# A helical minibinder against Na(+)-translocating NADH-quinone reductase subunit B

The starting design is a 90-residue minibinder that rests its third, fourth and fifth helices on a sequence from Na(+)-translocating NADH-quinone reductase subunit B of Vibrionales. All structures and outcomes here are computed rather than measured, and real binding may differ.

Target: MEFVMNLLIESFEGGIYLAYQIIGEQKQLIKDDHQHPMKFLSVNQAHDHFSDQGVASAMLVHNSAYDEMCGEHCGHTQPFEIDLKWG

Starting design: HSLAARLARLQRRIRRVAERIGREAGMTPAEVLSPKNRKRVEAFFRRQARAGRKNQVMNGMHLVWHLVVNGGASLEILEIALDKLEEAQQ

Folding the sequences together gives this model.
């Protein structure tokens, strides 16, 4: 049985993107061989990386630094997530 | 239907977002879209969030702006983001 991934791509200030695999309710950061976050410089770069790895779905969201400064409850704002249509 | 027409429509939609940001940030649309002014625009979005004005429209404008100024997003991705933003504005 082939493994299929449900991805969340988060953009960050400075033009950096991180990718997470969504497994059930868990959000698991995708890391490189040295256990550091795998960083992408664009959505297209992330797409190229995952394009040959059974992607079932991928969503994009912008992670704002001010959400972190406001604490966890700033997450009450509805996220603006878009479907990347990779699957 | 032509690529040129698609790009022209996309540019107009992006300009409207930049105009809306600019009206509230005290910047021209060209300044909003210039990579030189990224920190000014990020500061604007930070101030809006601190003032309690973070909502679907604000978040959508932030994402669209981010994708445009940093590049590397396909036309389809930009159109998807703009479609959702414009729906939220109605």
């Amino acid at each position: 049985m082939e493994f299929v991934m449900n991805l969340l791509i988060e953009s960050f200030e400075g033009g950096i993107y991180l990718a997470y695999q969504i497994i059930g309710e868990q959000k698991q950061l995708i890391k490189d061989d040295h256990q550091h976050p795998m960083k992408f410089l664009s959505v297209n770069q992330a797409h190229d990386h995952f394009s040959d790895q059974g992607v079932a779905s991928a969503m994009l969201v912008h992670n704002s630094a001010y959400d972190e400064m406001c604490g966890e409850h700033c997450g009450h704002t509805q996220p603006f997530e878009i479907d990347l249509k990779w699957g | 239907h032509s690529l040129a027409a698609r790009l022209a429509r996309l540019q107009r939609r992006i300009r409207r977002v930049a105009e809306r940001i600019g009206r509230e940030a005290g910047m021209t649309p060209a300044e909003v879209l210039s990579p030189k002014n990224r920190k000014r625009v990020e500061a604007f979005f930070r101030r809006q969030a601190r003032a309690g004005r973070k909502n679907q429209v604000m978040n959508g404008m932030h994402l669209v702006w981010h994708l445009v100024v940093n590049g590397g997003a396909s036309l389809e991705i930009l159109e998807i983001a703009l479609d959702k933003l414009e729906e939220a504005q109605q």

Helix 4 lies across the target's strands, with binder Leu63 against target Leu60, His62, Phe80 and Ile82. Helix 5 also covers target Phe80 and Ile82, while helix 3 meets target Glu13 and Tyr66. Below, target residues are always labelled as such, and all others belong to the binder.

## The central patch and flanking loops

The first mutant combines A49V and L63F. Ala49 rests on target Tyr66, and Leu63 occupies the largely hydrophobic central patch. The predicted verdict is strongly detrimental, so the start remains the running best. Val49 keeps its partner and Phe63 adds target Val61, but Leu67, Ala81 and Leu85 lose their packing. The larger ring may prop the helices off the surface, though the valine could share the blame.

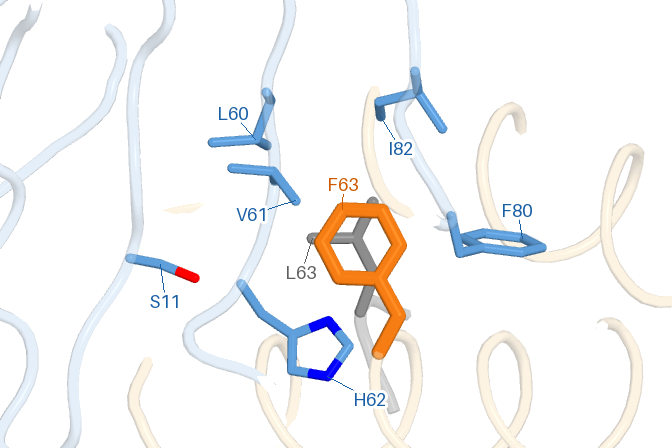
L63F beside target Leu60, His62, Phe80 and Ile82, with the old side chain gray, the new one orange and target residues blue. Each close-up shows one of several predicted models, with close polar atoms joined by dashes; the description keeps to bonds found in a majority of the models.

G60A changes a helix 4 glycine that grazes target Phe80, and L75D changes a helix 5 leucine with no steady target contact. After these mutations, the binder is predicted to bind far more loosely. It has no reliable placement, so any reason is tentative: the added methyl may crowd the interface, or aspartate may disturb the binder's own packing.

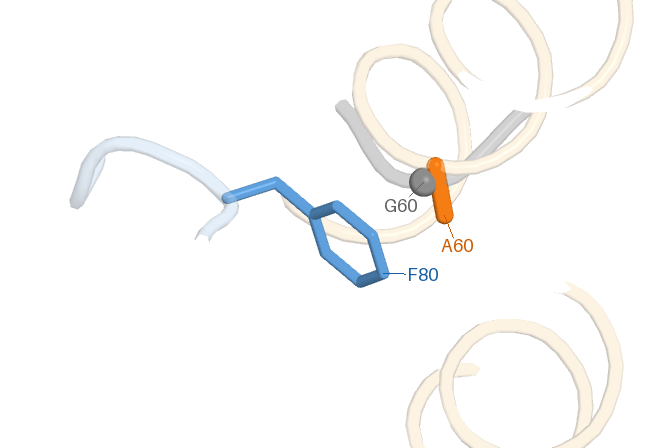
G60A beside target Phe80.

K54R replaces a loop lysine that forms a salt bridge with target Asp67. Compared with the running best, it produces about equivalent predicted binding and is not kept. Arginine retains the bridge, reaches target Tyr66 and Thr77, and hydrogen-bonds to target His76, while its backbone pairs with that of target Gln78. Extra contacts need not improve a design.

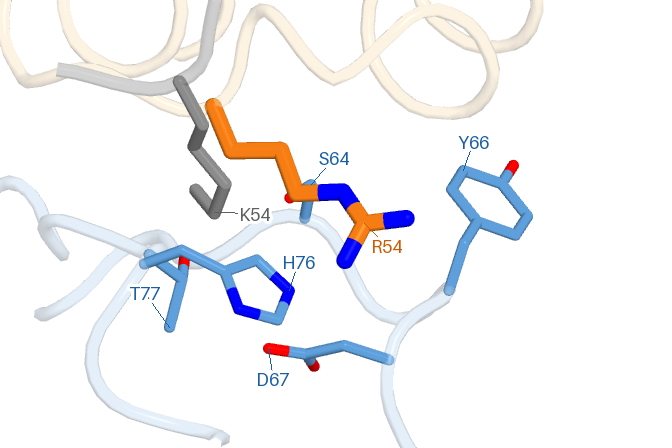
K54R among target Tyr66, Asp67, His76 and Thr77.

G72L and S74Y alter the loop after helix 4, where the Gly72 backbone hydrogen-bonds to target Asn44 and Ser74 brushes the same residue. This mutant's modelled binding is much weaker than that of the running best. No dependable bound arrangement emerges. The turn may need glycine's backbone freedom, or it may lack room for large side chains.

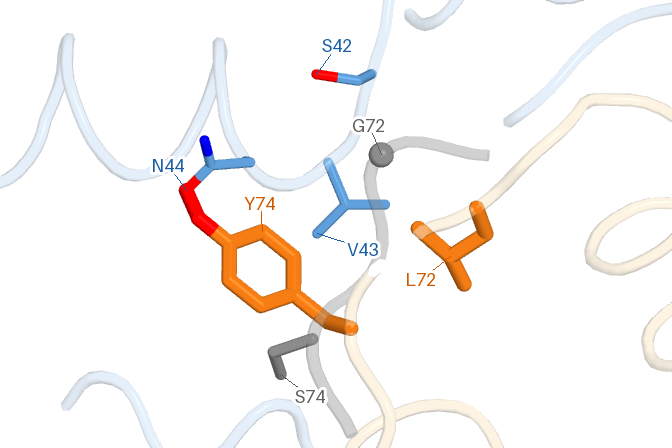
G72L and S74Y near target Ser42, Val43 and Asn44.

F45Y and A73R change residues that lightly touch target Tyr66 and Asn44, respectively. The prediction judges the pair highly detrimental. The binder's position becomes uncertain, leaving no contacts to explain the loss or to separate the two mutations.

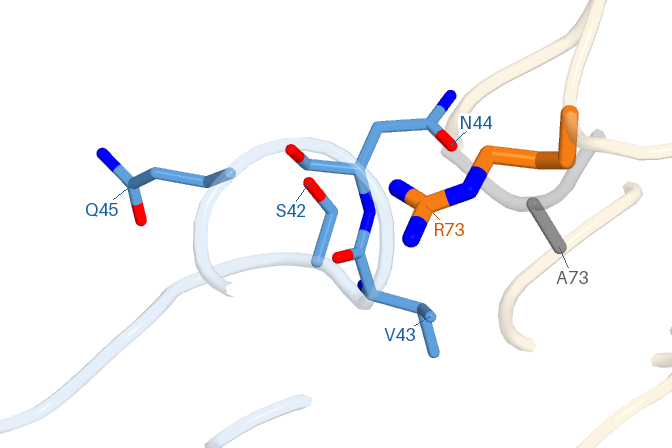
A73R, laid onto the earlier design's pose, near target Ser42, Val43, Asn44 and Gln45.

## The outer helices and the rim

L7E puts a charge on helix 1, where Leu7 has no lasting contact with the target. After L7E, the binder is predicted to bind more tightly, and this mutant becomes the running best. Glu7 has no steady target partner either, so contacts do not explain the gain. An effect on the binder's own fold or charge is possible.

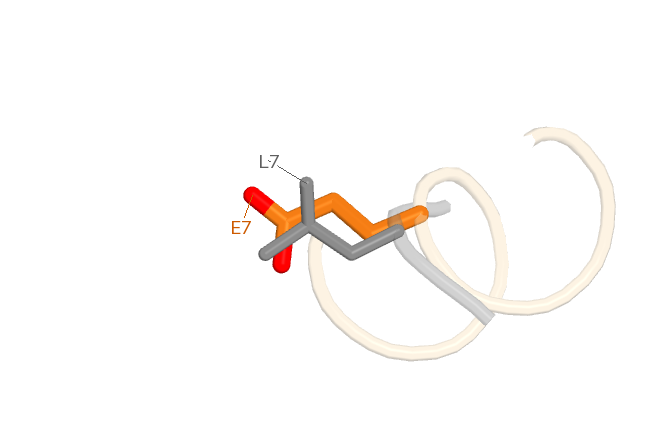
L7E, with no target residue close enough to be drawn.

A81L enlarges a helix 5 alanine that sits against target Ile82. Set against the running best, it gives far looser computed binding. Leu81 touches target Phe80 and Ile82, and Leu67 gains target Tyr17, but Leu63 loses both target Phe80 and Ile82. The new leucine seems to displace its neighbour from the patch, suggesting that alanine suits this spot by being small.

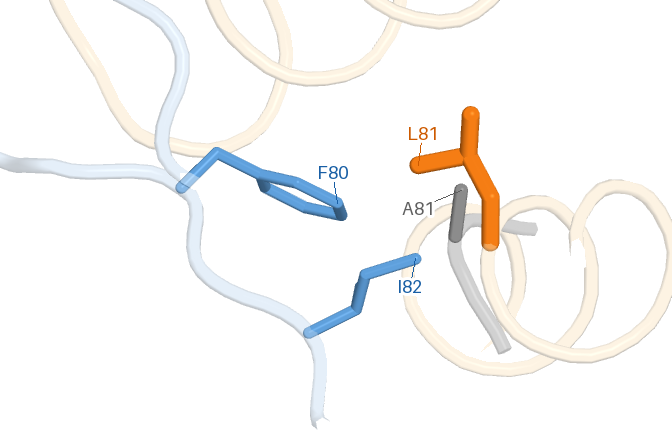
A81L beside target Phe80 and Ile82.

N70H and S74N alter residues that skim target Gly15 and Asn44, respectively. Here the expected binding is on par with that of the running best, and neither mutation is kept. His70 settles against target Gly14 and Gly15, while Asn74 stays as marginal as the serine. These rim positions appear to accept modest polar exchanges.

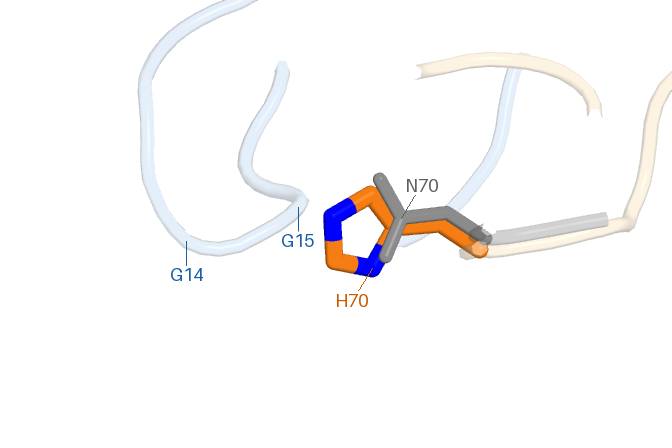
N70H near target Gly14 and Gly15.

K54R returns, now with I77T. In the running best, Lys54 bridges to target Asp67 and touches target Thr77, while Ile77 lies against target Val43 and Leu84. The computed verdict is beneficial, and both mutations join L7E in the running best. Arg54 gives up the salt bridge but gains a backbone hydrogen bond with target Gln78, and binder Thr77 makes only light contact. Asn59 gains target His62 and Ser64, while Leu63 loses target Ile82 and His66 eases off target His62. Since K54R alone was neutral earlier, the smaller threonine may help the binder resettle, but it is never tested alone.

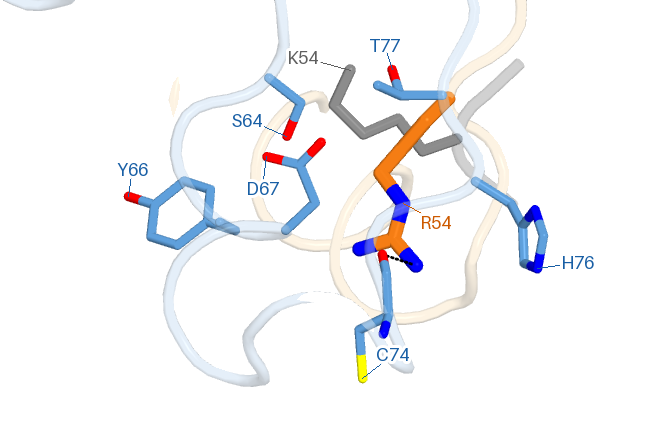
K54R among target Ser64, Tyr66, Asp67, His76 and Thr77.

## Helix 4 and its neighbours

L63Y changes the central leucine, which now touches target Leu60, His62 and Phe80. After L63Y, the binder is expected to bind much more loosely. The complex cannot be modelled with confidence. Together with the earlier phenylalanine mutant, this suggests a site that fits leucine and has little room for an aromatic ring.

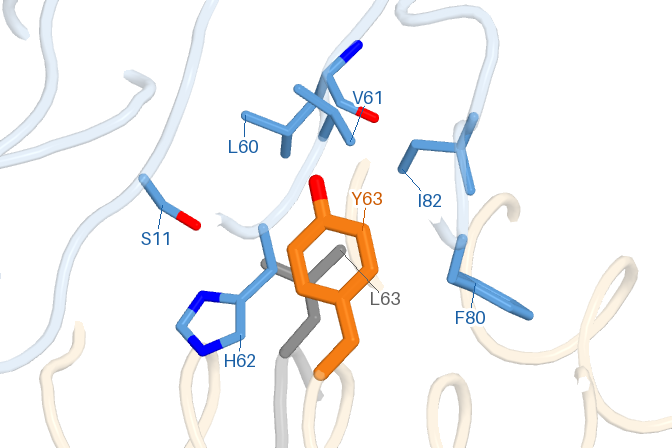
L63Y beside target Leu60, His62, Phe80 and Ile82.

R46M replaces the arginine that bridges to target Glu13, and I80R replaces an isoleucine lying on target Ile82 and Lys85. Relative to the running best, the pair yields similar predicted binding and is left behind. Met46 rests on target Tyr66, and Arg80 keeps only target Lys85. Arg50 gains target Met69 and binder Thr77 gains target Leu84, so new packing may offset the missing salt bridge.

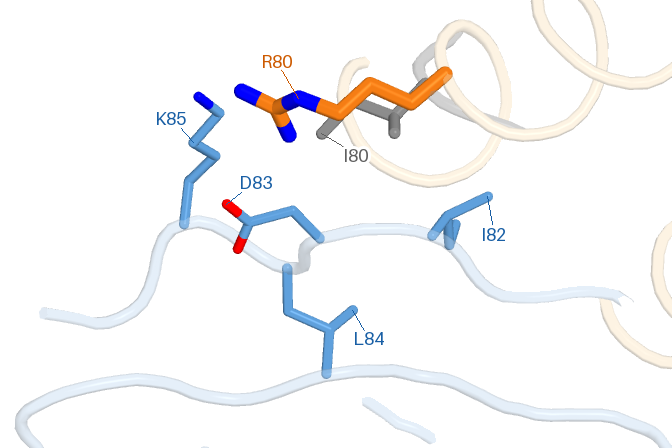
I80R beside target Ile82, Asp83, Leu84 and Lys85.

R46P changes that same bridging arginine, and E76S changes a glutamate just within reach of target Lys85. This mutant's predicted binding is far weaker than that of the running best. It finds no convincing position on the target. Because the methionine mutant tolerates losing the bridge, proline's disruption of helix 3 is the likelier cause, although E76S may contribute.

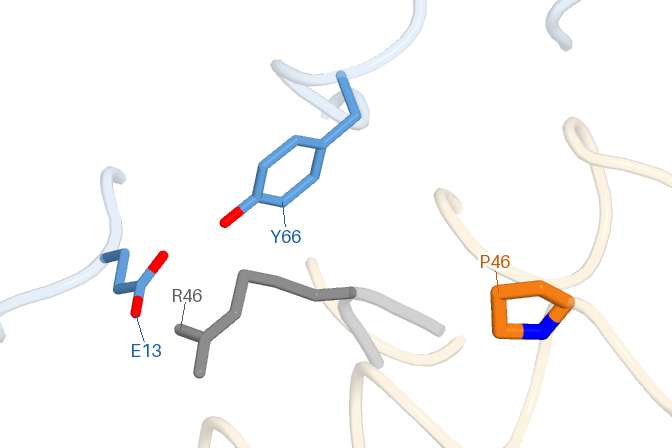
R46P, laid onto the earlier design's pose, near target Glu13 and Tyr66.

L85F exchanges a helix 5 leucine that leans on target Phe80. The prediction rates it inconsequential, and leucine stays. Phe85 keeps the same partner, while Gln56 loses its packing with target Gln78 and Asn59 its bond to target Ser64. Either hydrophobic side chain seems able to cover this part of the patch.

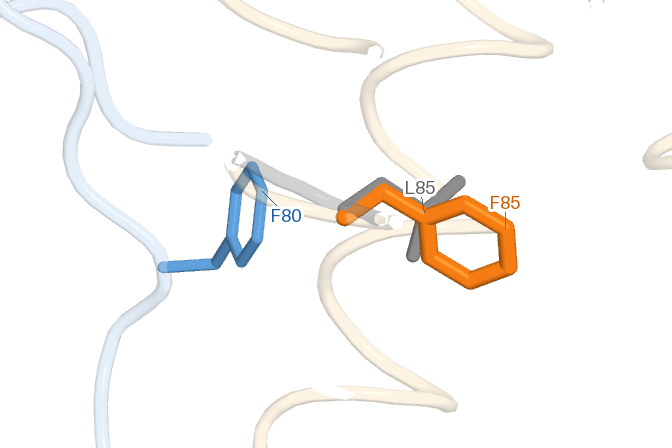
L85F beside target Phe80.

A49S adds a hydroxyl to a helix 3 alanine that now only grazes target Ser64. After A49S, binding is expected to be far looser. There is no trustworthy complex whose contacts could explain so large an effect. Serine, like the valine tried earlier, favors a helix less than alanine does, which may matter here.

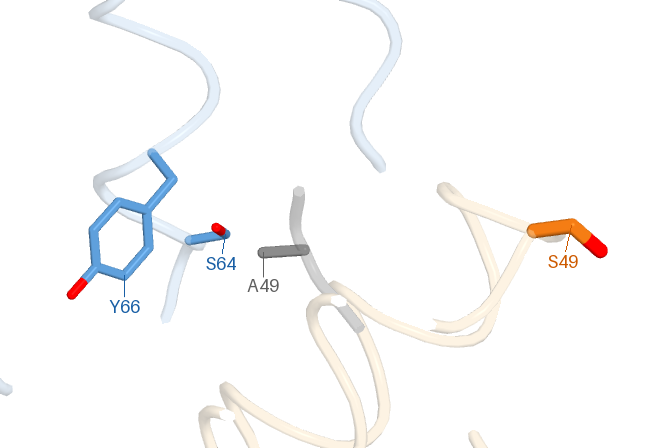
A49S, laid onto the earlier design's pose, near target Ser64 and Tyr66.

## Around the target's strands

L67F enlarges a leucine resting on target Leu60, and G72I replaces the glycine whose backbone bonds to target Asn44. Compared with the running best, they produce much looser modelled binding. Phe67 adds target Val43. Ile72 meets target Tyr17 and Ser42, and its backbone bonds to target Val43 in place of target Asn44. Farther away, Glu42, Asn59 and Lys84 lose packing. A shifted loop would fit both poor results at Gly72, though neither mutant isolates that position.

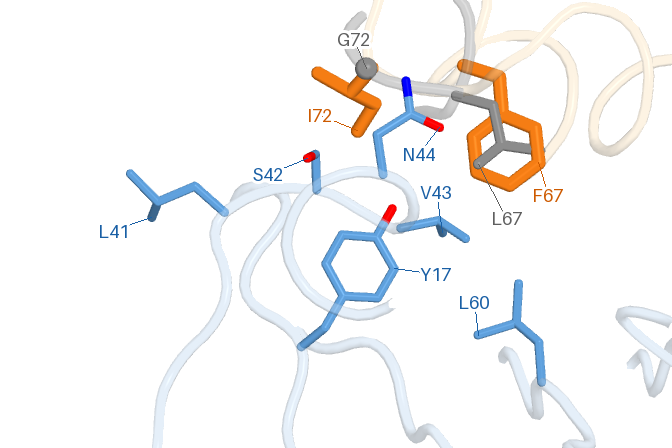
G72I and L67F among target Tyr17, Ser42, Val43, Asn44 and Leu60.

N70S shortens an asparagine in glancing contact with target Gly15 and Tyr17. Its computed binding is level with that of the running best, so asparagine remains. Ser70 hydrogen-bonds to target Tyr17, Gln56 gains bonds to target Gln78 and Pro79, and His66 meets target Ser11. Such hydrogen bonds may do little more than replace bonds to water.

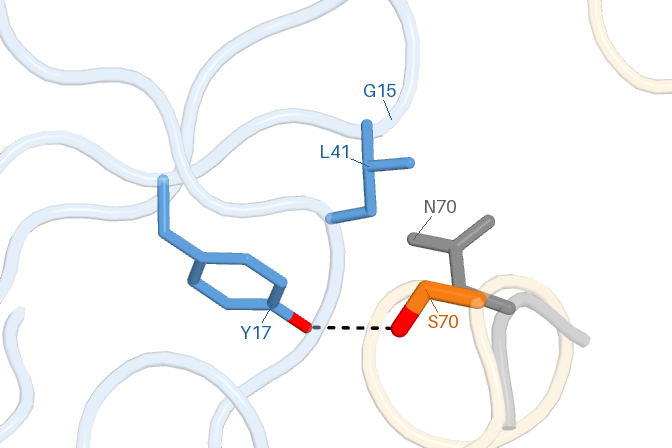
N70S near target Gly15, Tyr17 and Leu41.

E42R reverses a charge lying against the like-charged target Glu13, while I80K replaces the isoleucine on target Ile82 and Lys85. The predicted verdict is detrimental. Arg42 touches target Glu13 without forming a salt bridge, and Lys80 loses target Lys85. His66 gains a bond to the backbone of target Phe12, but Gln56 and Asn59 lose contacts. Charge repulsion at position 80 is an incomplete explanation, since the mutant with arginine there was tolerated. The pair may instead shift helix 4.

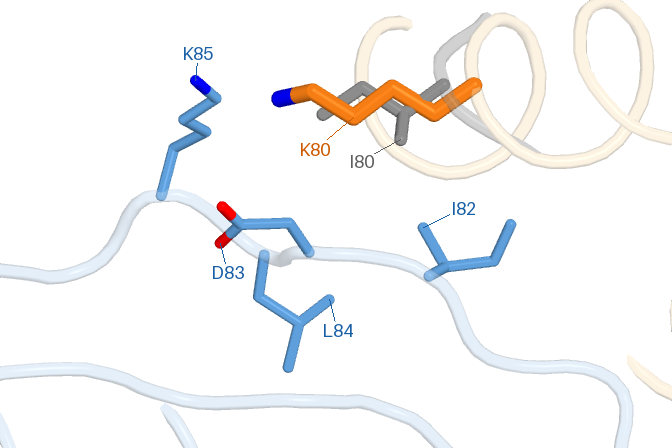
I80K beside target Ile82, Asp83, Leu84 and Lys85.

H66R replaces a helix 4 histidine that sits loosely among target Ser11, Phe12, Glu13, Tyr17 and His62, and A88L replaces a helix 5 alanine with no steady partner. After these mutations, the binder is expected to bind more tightly, and both enter the running best. Arg66 hydrogen-bonds to target Ser11 and His62 and lies against target Phe12, while Leu88 reaches target Phe80. Gln56 and Asn70 also gain bonds, to target Gln78 and Tyr17 respectively. Both longer side chains plausibly span gaps, but neither can take the credit alone.

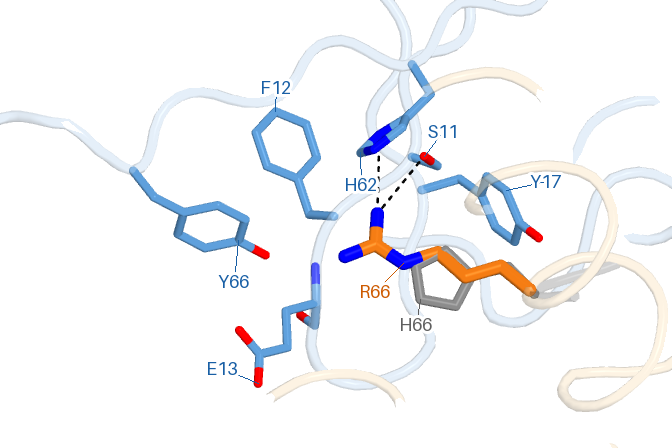
H66R among target Ser11, Phe12, Glu13, Tyr17 and His62.

## The whole interface

The overall best design carries L7E, K54R, H66R, I77T and A88L. It is predicted to bind far better than the start, with a confidently modelled interface.

Final design: HSLAAREARLQRRIRRVAERIGREAGMTPAEVLSPKNRKRVEAFFRRQARAGRRNQVMNGMHLVWRLVVNGGASLETLEIALDKLEELQQ

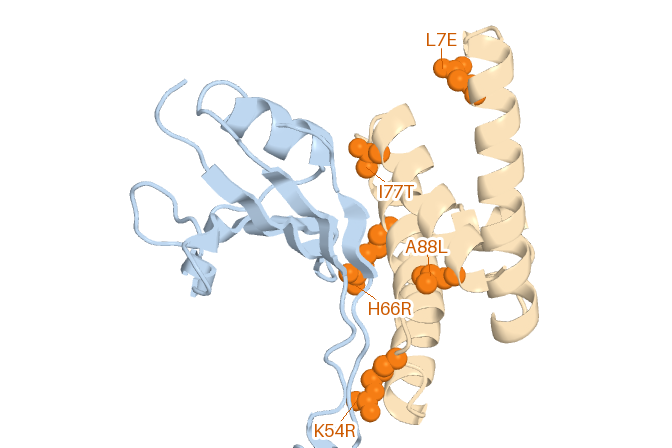
The final complex, with the target pale blue, the binder pale orange and the side chains that differ from the start as orange spheres.

The predictions favor closely fitted hydrophobic cover over target Leu60, Phe80 and Ile82. Leucines at 63 and 67 supply the centre, with Ile80, Lys84, Leu85 and Leu88 alongside and a small alanine at 81. Position 85 also accepts phenylalanine.

Around that patch, they favor polar side chains that reach their partners: Asn59, His62 and Arg66 around target His62, and Asn70 at target Tyr17. Backbone hydrogen bonds secure the edges, from Arg54 and Gln56 to target Gln78 and from Gly72 to target Asn44. Arg46 pairs with target Glu13, though that bridge appears replaceable. Threonine at 77 is favored in company with Arg54, as is glutamate at 7, away from the interface.

The clearest things to avoid are an aromatic ring at 63, added bulk at 81 and serine at 49. Paired mutations also caution against proline in helix 3 and large side chains in the loop from 72 to 74. Added reach appears useful only where it leaves the central packing and the loop hydrogen bonds largely in place.